# A minibinder against a Rhodobacterales acyl-CoA thioesterase

## The starting design

The starting design is a 67-residue minibinder with a long N-terminal loop, a short strand and three helices, directed at an acyl-CoA thioesterase from Rhodobacterales. All structures and binding effects are predictions from evaluating computer-built interfaces, not measurements.

Target sequence: MDDSSPLHLLEIAISFGDCDPAGIVYYPNYFRWFDRCFHSYVAARHGGHDALRRALQSRGLGLVSASGRFRTPGLEGELLRVEMRAVNWSKRTMTLGYIARVGERVVIEGEEVRAIFVEDGAGGIRAGSMEPFREMVDG

Starting binder sequence: MDSSPEYPPEKSGKPPTLRIDAEKNPKLFDLLMNGGNSPETREEIKRLQKEEMKKQGLEEFIEYFFR

Predicted structure:
């Protein structure tokens, strides 16, 4: 069992509104919870004010792709711990790894690839450098 | 609650994996990331996710995700 602290933690009290009629989390919500965890992580690292707003005022800081490996269903009434376990930077992307669990039971393992989208000067959109954003988050 | 339903494994014995790609399915991506929470939007997301699951070969798991 890896007992290291996660890079970031978001706790979700799974409510009736998060679930289908069988009381099982409506699974698209997991991807929204990963996204929320990411934004919470970014906010926590730079104070969550002017720097974050400037980064979000590019043409987009957003999800390129995501995946979830579904281990066990989450249930109404459970406390879900969404743990960011890895962040890997490249020139133009970041890749994030997540584990969401209830106690010791793993619910879903997630992965995201994100980029910053900027205008290219000809009206098009391209991936920008992650370096300024990485410095804001890590600095 | 004292029961923990499980997803069935793939034929390989691994848990099922769902992937979402902004270029391959931009409508679903936009609804998931930027849409509102109206019942109509939630139903459209559910419909599009079922289509994506079929494209990914996950139809044997559909009823576990959309009961």
């Amino acid at each position: 069992m890896d007992d290291s602290s996660p890079l970031h933690l978001l706790e979700i009290a799974i409510s009736f509104g998060d679930c289908d009629p069988a009381g099982i989390v409506y699974y698209p919500n997991y991807f929204r919870w990963f996204d929320r965890c990411f934004h919470s992580y970014v906010a926590a690292r730079h104070g969550g004010h002017d720097a974050l707003r400037r980064a979000l005022q590019s043409r987009g800081l957003g999800l390129v792709s995501a995946s979830g490996r579904f281990r066990t269903p989450g249930l109404e009434g459970e406390l879900l711990r969404v743990e960011m376990r890895a962040v890997n930077w490249s020139k133009r992307t970041m890749t994030l790894g997540y584990i969401a669990r209830v106690g010791e039971r793993v619910v879903i393992e997630g992965e995201e690839v994100r980029a910053i989208f900027v205008e290219d000067g000809a009206g098009g959109i391209r991936a920008g450098s992650m370096e300024p954003f990485r410095e804001m988050v890590d600095g | 609650m004292d029961s923990s339903p499980e997803y069935p494994p793939e034929k390989s014995g691994k848990p099922p994996t769902l992937r979402i790609d902004a270029e391959k399915n931009p409508k679903l991506f936009d609804l998931l990331m930027n849409g509102g929470n109206s019942p109509e939007t939630r139903e459209e997301i559910k419909r599009l996710q079922k289509e994506e699951m079929k494209k990914q070969g996950l139809e044997e798991f559909i009823e576990y995700f959309f009961r």

The binder's strand and its neighbouring residues lie along a target strand, with backbone hydrogen bonds from binder P16, L18, I20 and A22 to target F70, G68, A66 and V64, respectively. On one side, the N-terminal loop covers the target between R69 and L75. On the other, helix 1 meets target P28, R32, D35 and L63. Binder L18, Q49, F65 and F66 gather around target Y27.

Every change is made in the binder. Each mutant is built on and compared with the template, meaning the best design up to that point.

## The aromatic surface and its borders

L18Y, in the binder's strand, gives a large predicted loss. The original leucine packs against target Y27 while its backbone pairs with target G68. The mutant cannot be placed on the target with confidence, so the tyrosine's contacts are unknown. A bulky, rigid ring may be hard to fit where the strand meets the target.

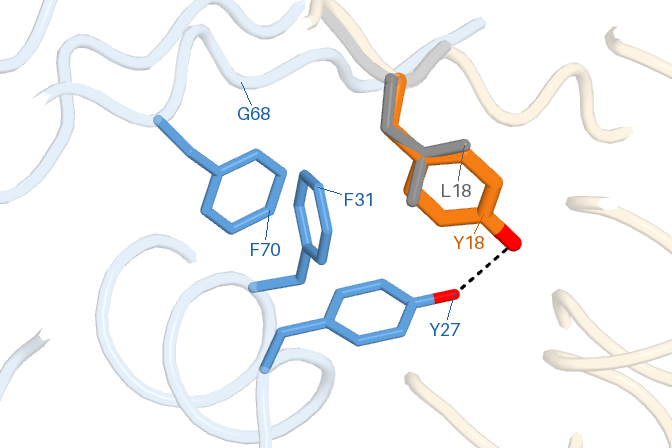
L18Y beside target Y27, F31, G68 and F70, with the old side chain in gray, the new one in orange and target residues in blue. Dashes in these pictures mark polar contacts in a single prediction; the description keeps to bonds found in a majority of the models.

F65R, in helix 3, produces a predicted loss. The phenylalanine rests on the rings of target Y27 and F70, whereas the arginine only grazes target D20 and Y27. Binder P5 picks up a contact with target R105, but a flexible, charged side chain appears to be a poor substitute for aromatic packing.

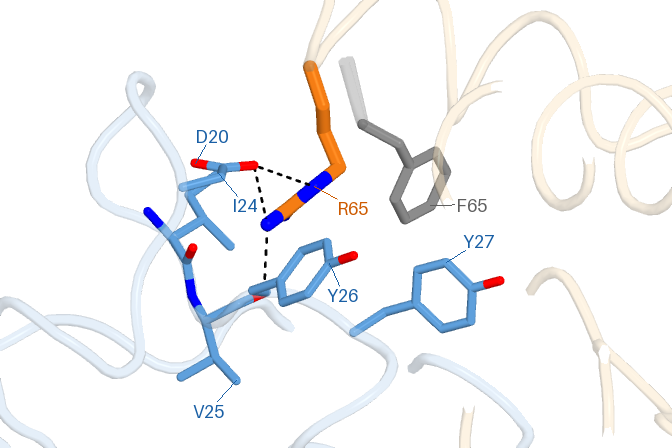
F65R near target D20, I24, Y26 and Y27, with the old binder superposed on the new pose.

F29Y, in helix 1, leaves predicted binding essentially unchanged. Either ring packs against target L63, and the added hydroxyl finds no partner on the target. The site seems to accept the extra polar group without benefiting from it.

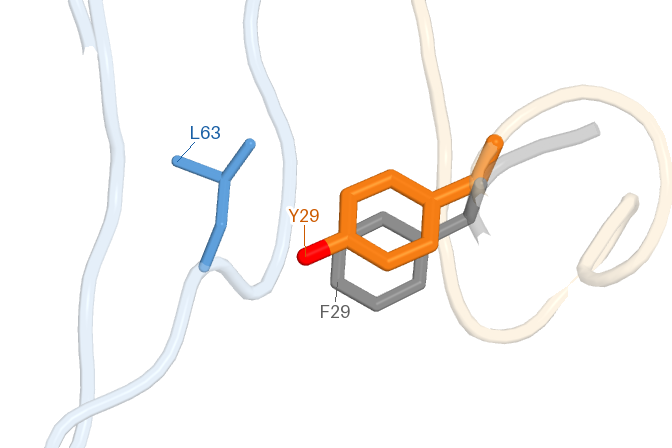
F29Y next to target L63.

Combining Y7E in the N-terminal loop with N37E in the loop after helix 1 causes a large predicted loss. In the template, Y7 lies against target F70, T72 and P73, and N37 hydrogen-bonds to target R32. The mutant has no reliable pose. Replacing a packed ring with a carboxylate is a plausible cause, but the effects of the two changes cannot be separated.

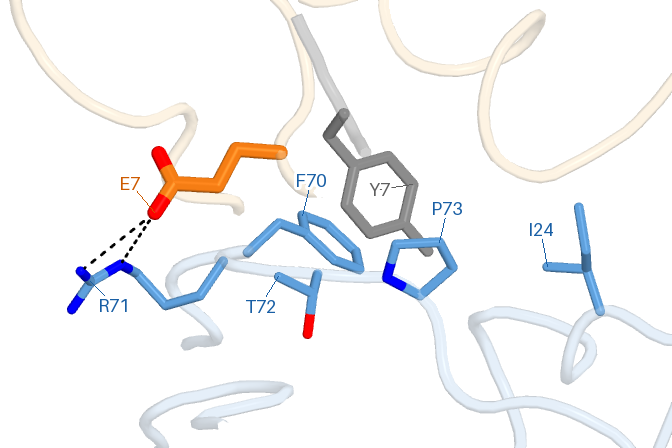
Y7E with target I24, F70, R71, T72 and P73.

For R42F, in helix 2, the result is a predicted loss. The arginine donates a hydrogen bond to the backbone of target G17, and its own backbone bonds to target Y26. Phenylalanine only packs against Y26. Its side chain cannot donate such a bond, which may be why it suits this polar edge less well.

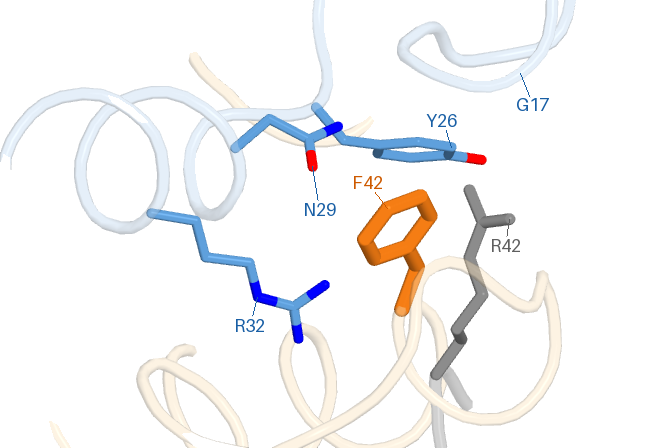
R42F among target G17, Y26, N29 and R32.

## The helices and the N-terminal loop

K50I, in helix 2, yields a predicted gain and becomes the template. Neither lysine nor isoleucine holds a persistent contact with the target, so the contacts do not explain the result. An effect on the binder's own packing is possible but is not demonstrated.

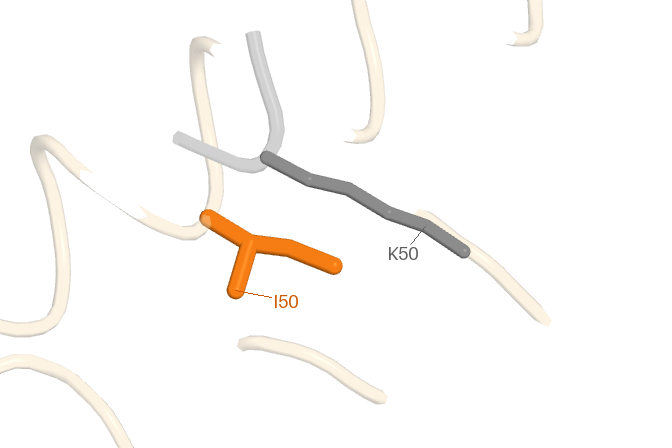
K50I, with no target residue close enough to be drawn.

I45G, also in helix 2, leads to a predicted loss. Isoleucine packs against target Y27 and P28, and glycine keeps neither contact. Binder R42 gains hydrogen bonds to the backbone of target G17 and C19, and Q49 gains one to target Y26, while L18 loses its packing on target F70 and A22 its packing on target V64. The new polar contacts apparently do not make up for the missing nonpolar surface, and glycine may also weaken the helix.

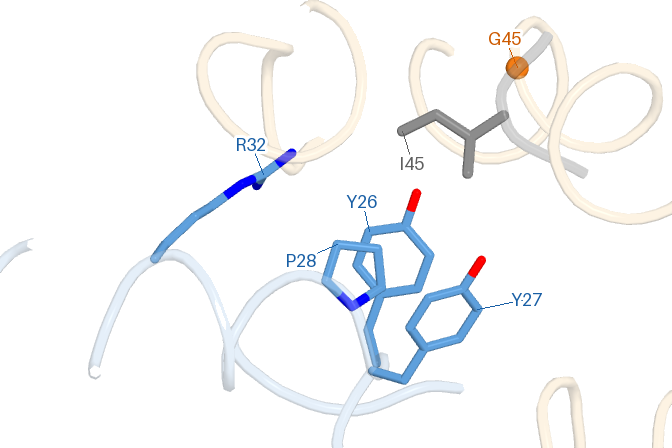
I45G facing target Y26, Y27, P28 and R32.

Together, P15S in the N-terminal loop and L32V in helix 1 bring a predicted gain, and both are carried forward. Proline touches target R69 and R71, and serine retains only R69. At binder position 32, packing shifts from target Y27 and P28 to P28 and F31, while the backbone hydrogen bond to target R32 persists.

Elsewhere, binder N37 gains packing on target Y26, P5 loses it on target P73, and A22 loses it on target V64. The shorter valine may seat helix 1 more comfortably, but neither change is tested alone, so the gain belongs to the pair.

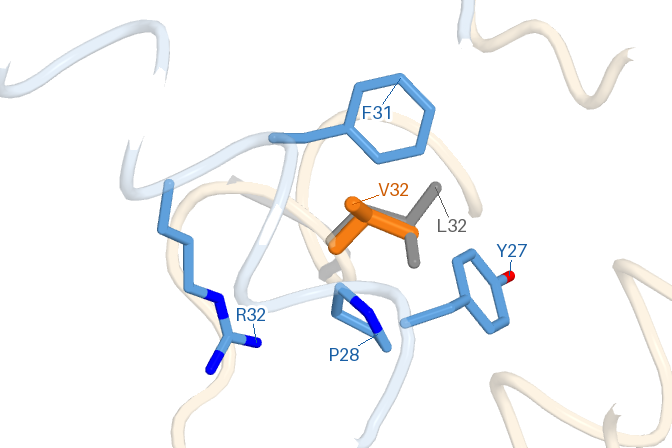
L32V against target Y27, P28, F31 and R32.

With E10P, in the N-terminal loop, there is a predicted gain, and the proline enters the template. The glutamate forms a salt bridge with target R71, whereas proline has no lasting contact with the target. Nearby, binder P5 gains packing on target L75. Proline restricts the backbone, so one possible explanation is that a stiffer loop is worth more than the salt bridge.

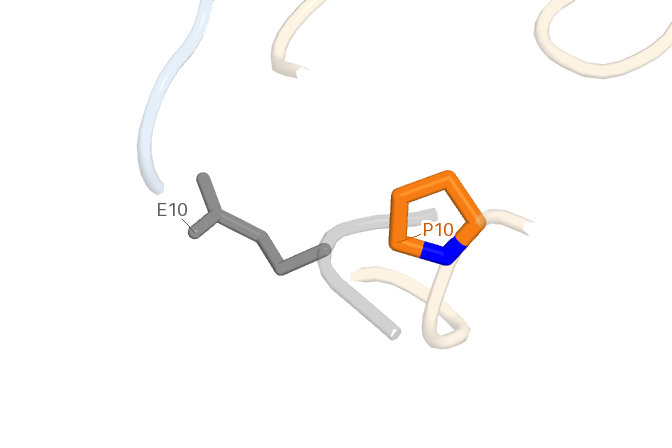
E10P, with the old binder superposed on the new pose and no target residue near enough to be drawn.

## The strand and surrounding loops

E6I in the N-terminal loop, paired with R19V in the strand, has no clear effect on predicted binding, and the template stays as it is. E6 only brushes target P73, and isoleucine makes no stable contact. Valine keeps the arginine's packing on target S67 but gives up its salt bridge with target E111, and binder I20 loses packing on target A66. The salt bridge looks dispensable, although the two changes could offset each other.

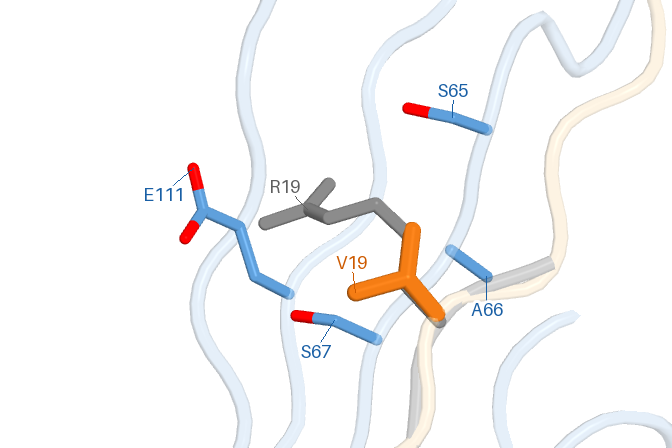
R19V near target S65, A66, S67 and E111.

R19K on its own is likewise neutral in the prediction. Lysine preserves the positive charge and the packing on target S67, but does not form the salt bridge with target E111. This supports the inference that the bridge contributes little.

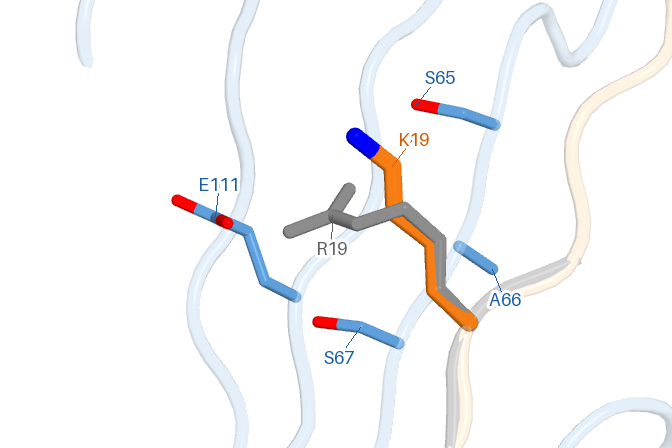
R19K near target S65, A66, S67 and E111.

G35Y, in the loop after helix 1, registers a predicted loss. Glycine makes only marginal contact with target R32, and the tyrosine adds a hydrogen bond to it through its backbone, with no packing by the ring. The contacts do not account for the loss. The loop may depend on a backbone shape that glycine adopts more easily.

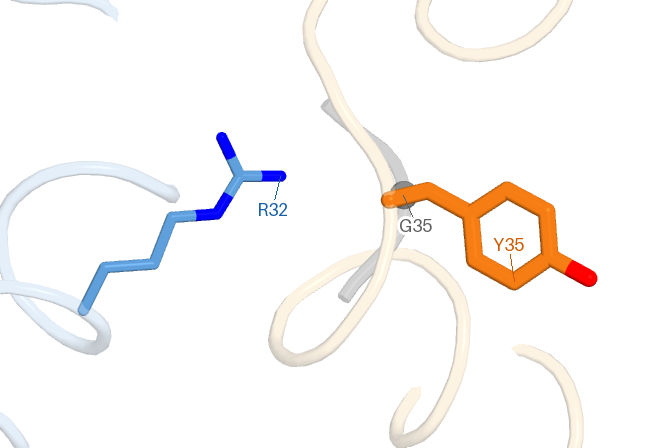
G35Y beside target R32.

Predicted binding stays about level with D21E, in the strand. Both acidic side chains lie against target S65, although binder S15 loses its contact with target R69 in the mutant. There appears to be room for the extra methylene group, but no advantage to it.

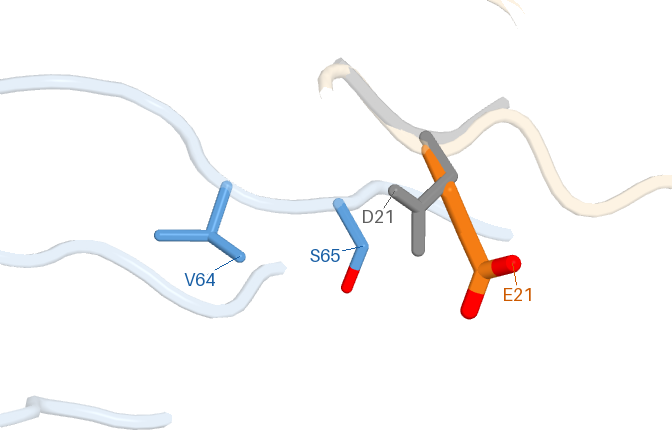
D21E alongside target V64 and S65.

## Side chains around target Y27

L18F, in the strand, results in a predicted loss. In this template, leucine packs against both target Y27 and F70. Phenylalanine keeps the backbone pairing with target G68 but packs against neither ring, while binder V32 gains a contact with Y27. Being hydrophobic is apparently not enough here, and the branched shape of leucine seems to fit better than a flat ring.

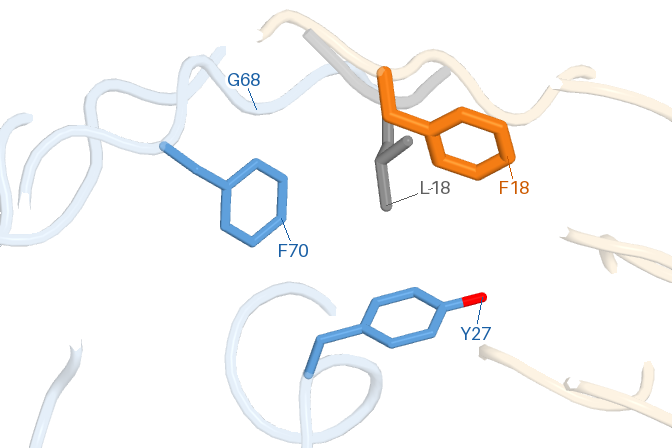
L18F with target Y27, G68 and F70.

I45V, in helix 2, makes no appreciable difference to predicted binding. Valine still packs against target Y27 but no longer reaches P28. Binder V32 gains packing on Y27, and R42 gains a hydrogen bond to the backbone of target C19. Taken with I45G, this suggests that the position needs some nonpolar bulk but can spare a methyl group.

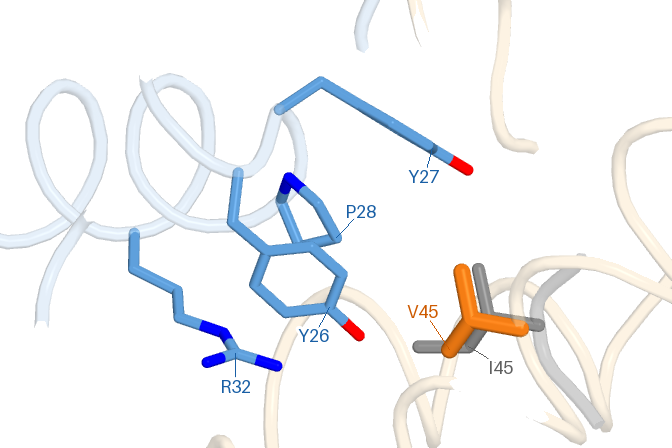
I45V facing target Y26, Y27, P28 and R32.

L18Y, now made in the current template, again gives a large predicted loss. This time there is a pose to inspect: tyrosine keeps the backbone bond to target G68 and the packing on Y27, but touches target F31 in place of F70. Binder R42 gains a bond to the backbone of target C19. Both aromatic replacements lose the F70 contact, consistent with a poor fit, and the difficulty of burying a hydroxyl may explain why tyrosine fares worse.

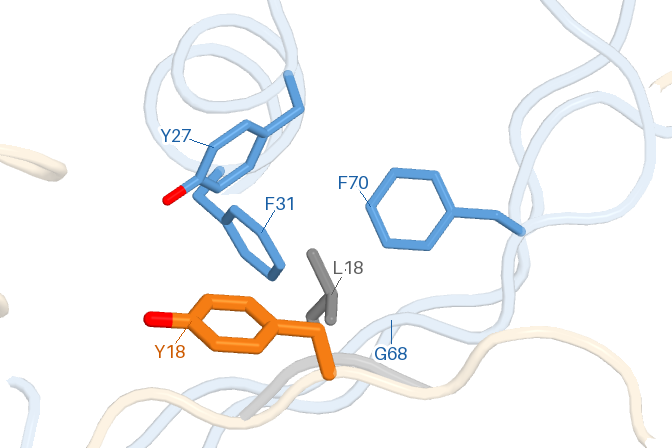
L18Y among target Y27, F31, G68 and F70.

A large predicted loss follows from Y7R in the N-terminal loop combined with F65N in helix 3. Y7 covers target F70, R71, T72 and P73, whereas arginine scarcely reaches target I24. Asparagine retains none of the packing of F65 on target Y27 and F70. Binder R42 again gains a bond to the backbone of target C19. Both rings are withdrawn from F70 at once, which probably matters, but the share due to each change is unknown.

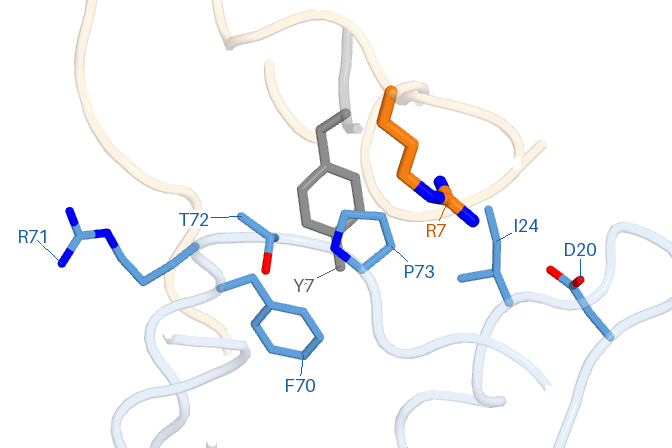
Y7R with target D20, I24, F70, R71, T72 and P73.

V32Q, in helix 1, comes out as a predicted loss. Glutamine keeps the backbone bond to target R32 but trades valine's packing on target P28 and F31 for a hydrogen bond to target Y27. Binder R42 gains the bond to the backbone of target C19, and S15 loses contact with target R69. This patch appears better served by nonpolar packing than by an added polar contact.

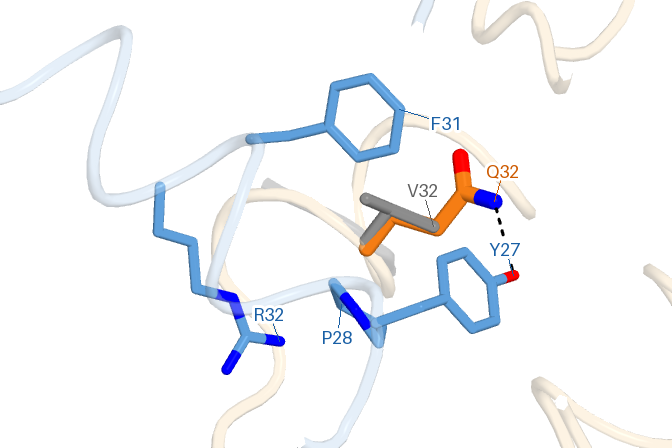
V32Q against target Y27, P28, F31 and R32.

## The resulting interface

The best design carries E10P, P15S, L32V and K50I. It shows a large predicted gain over the starting design, and its interface is modelled with confidence.

Final binder sequence: MDSSPEYPPPKSGKSPTLRIDAEKNPKLFDLVMNGGNSPETREEIKRLQIEEMKKQGLEEFIEYFFR

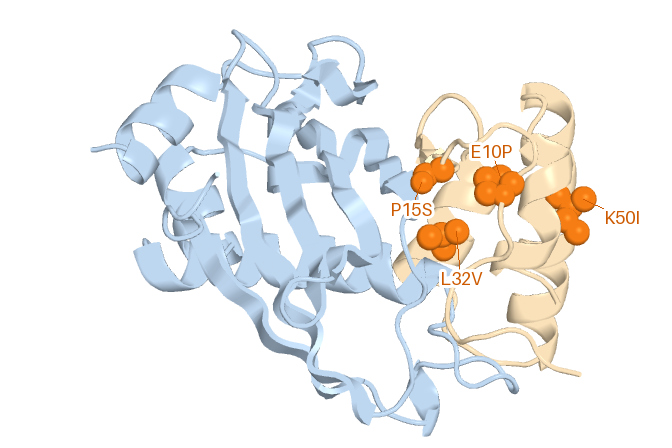
The whole final complex, with the target in pale blue, the binder in pale orange and side chains that differ from the start as orange spheres.

The predictions favor a binder that pairs its backbone with the target from V64 to F70 and covers target Y27, P28, F31 and F70 with well-fitted nonpolar side chains. In the binder, that means leucine at 18, phenylalanine at 65, isoleucine or valine at 45, and a compact nonpolar residue such as valine at 32. Tyrosine at 7 also looks worth keeping, although it is only ever replaced alongside another change. At the polar edge, arginine is preferred to phenylalanine at 42, even though it only packs against target Y26 in the final model.

Binder positions 19, 21 and 29 tolerate conservative changes, and the salt bridges to target R71 and E111 appear dispensable. Proline at 10 and isoleucine at 50 are favored without steady target contact, and serine at 15 is supported only together with valine at 32.

The predictions argue against aromatic rings at binder position 18, glycine at 45, tyrosine at 35, and polar or charged replacements at 32 and 65. On this surface, an extra hydrogen bond is not expected to repay the loss of close nonpolar packing.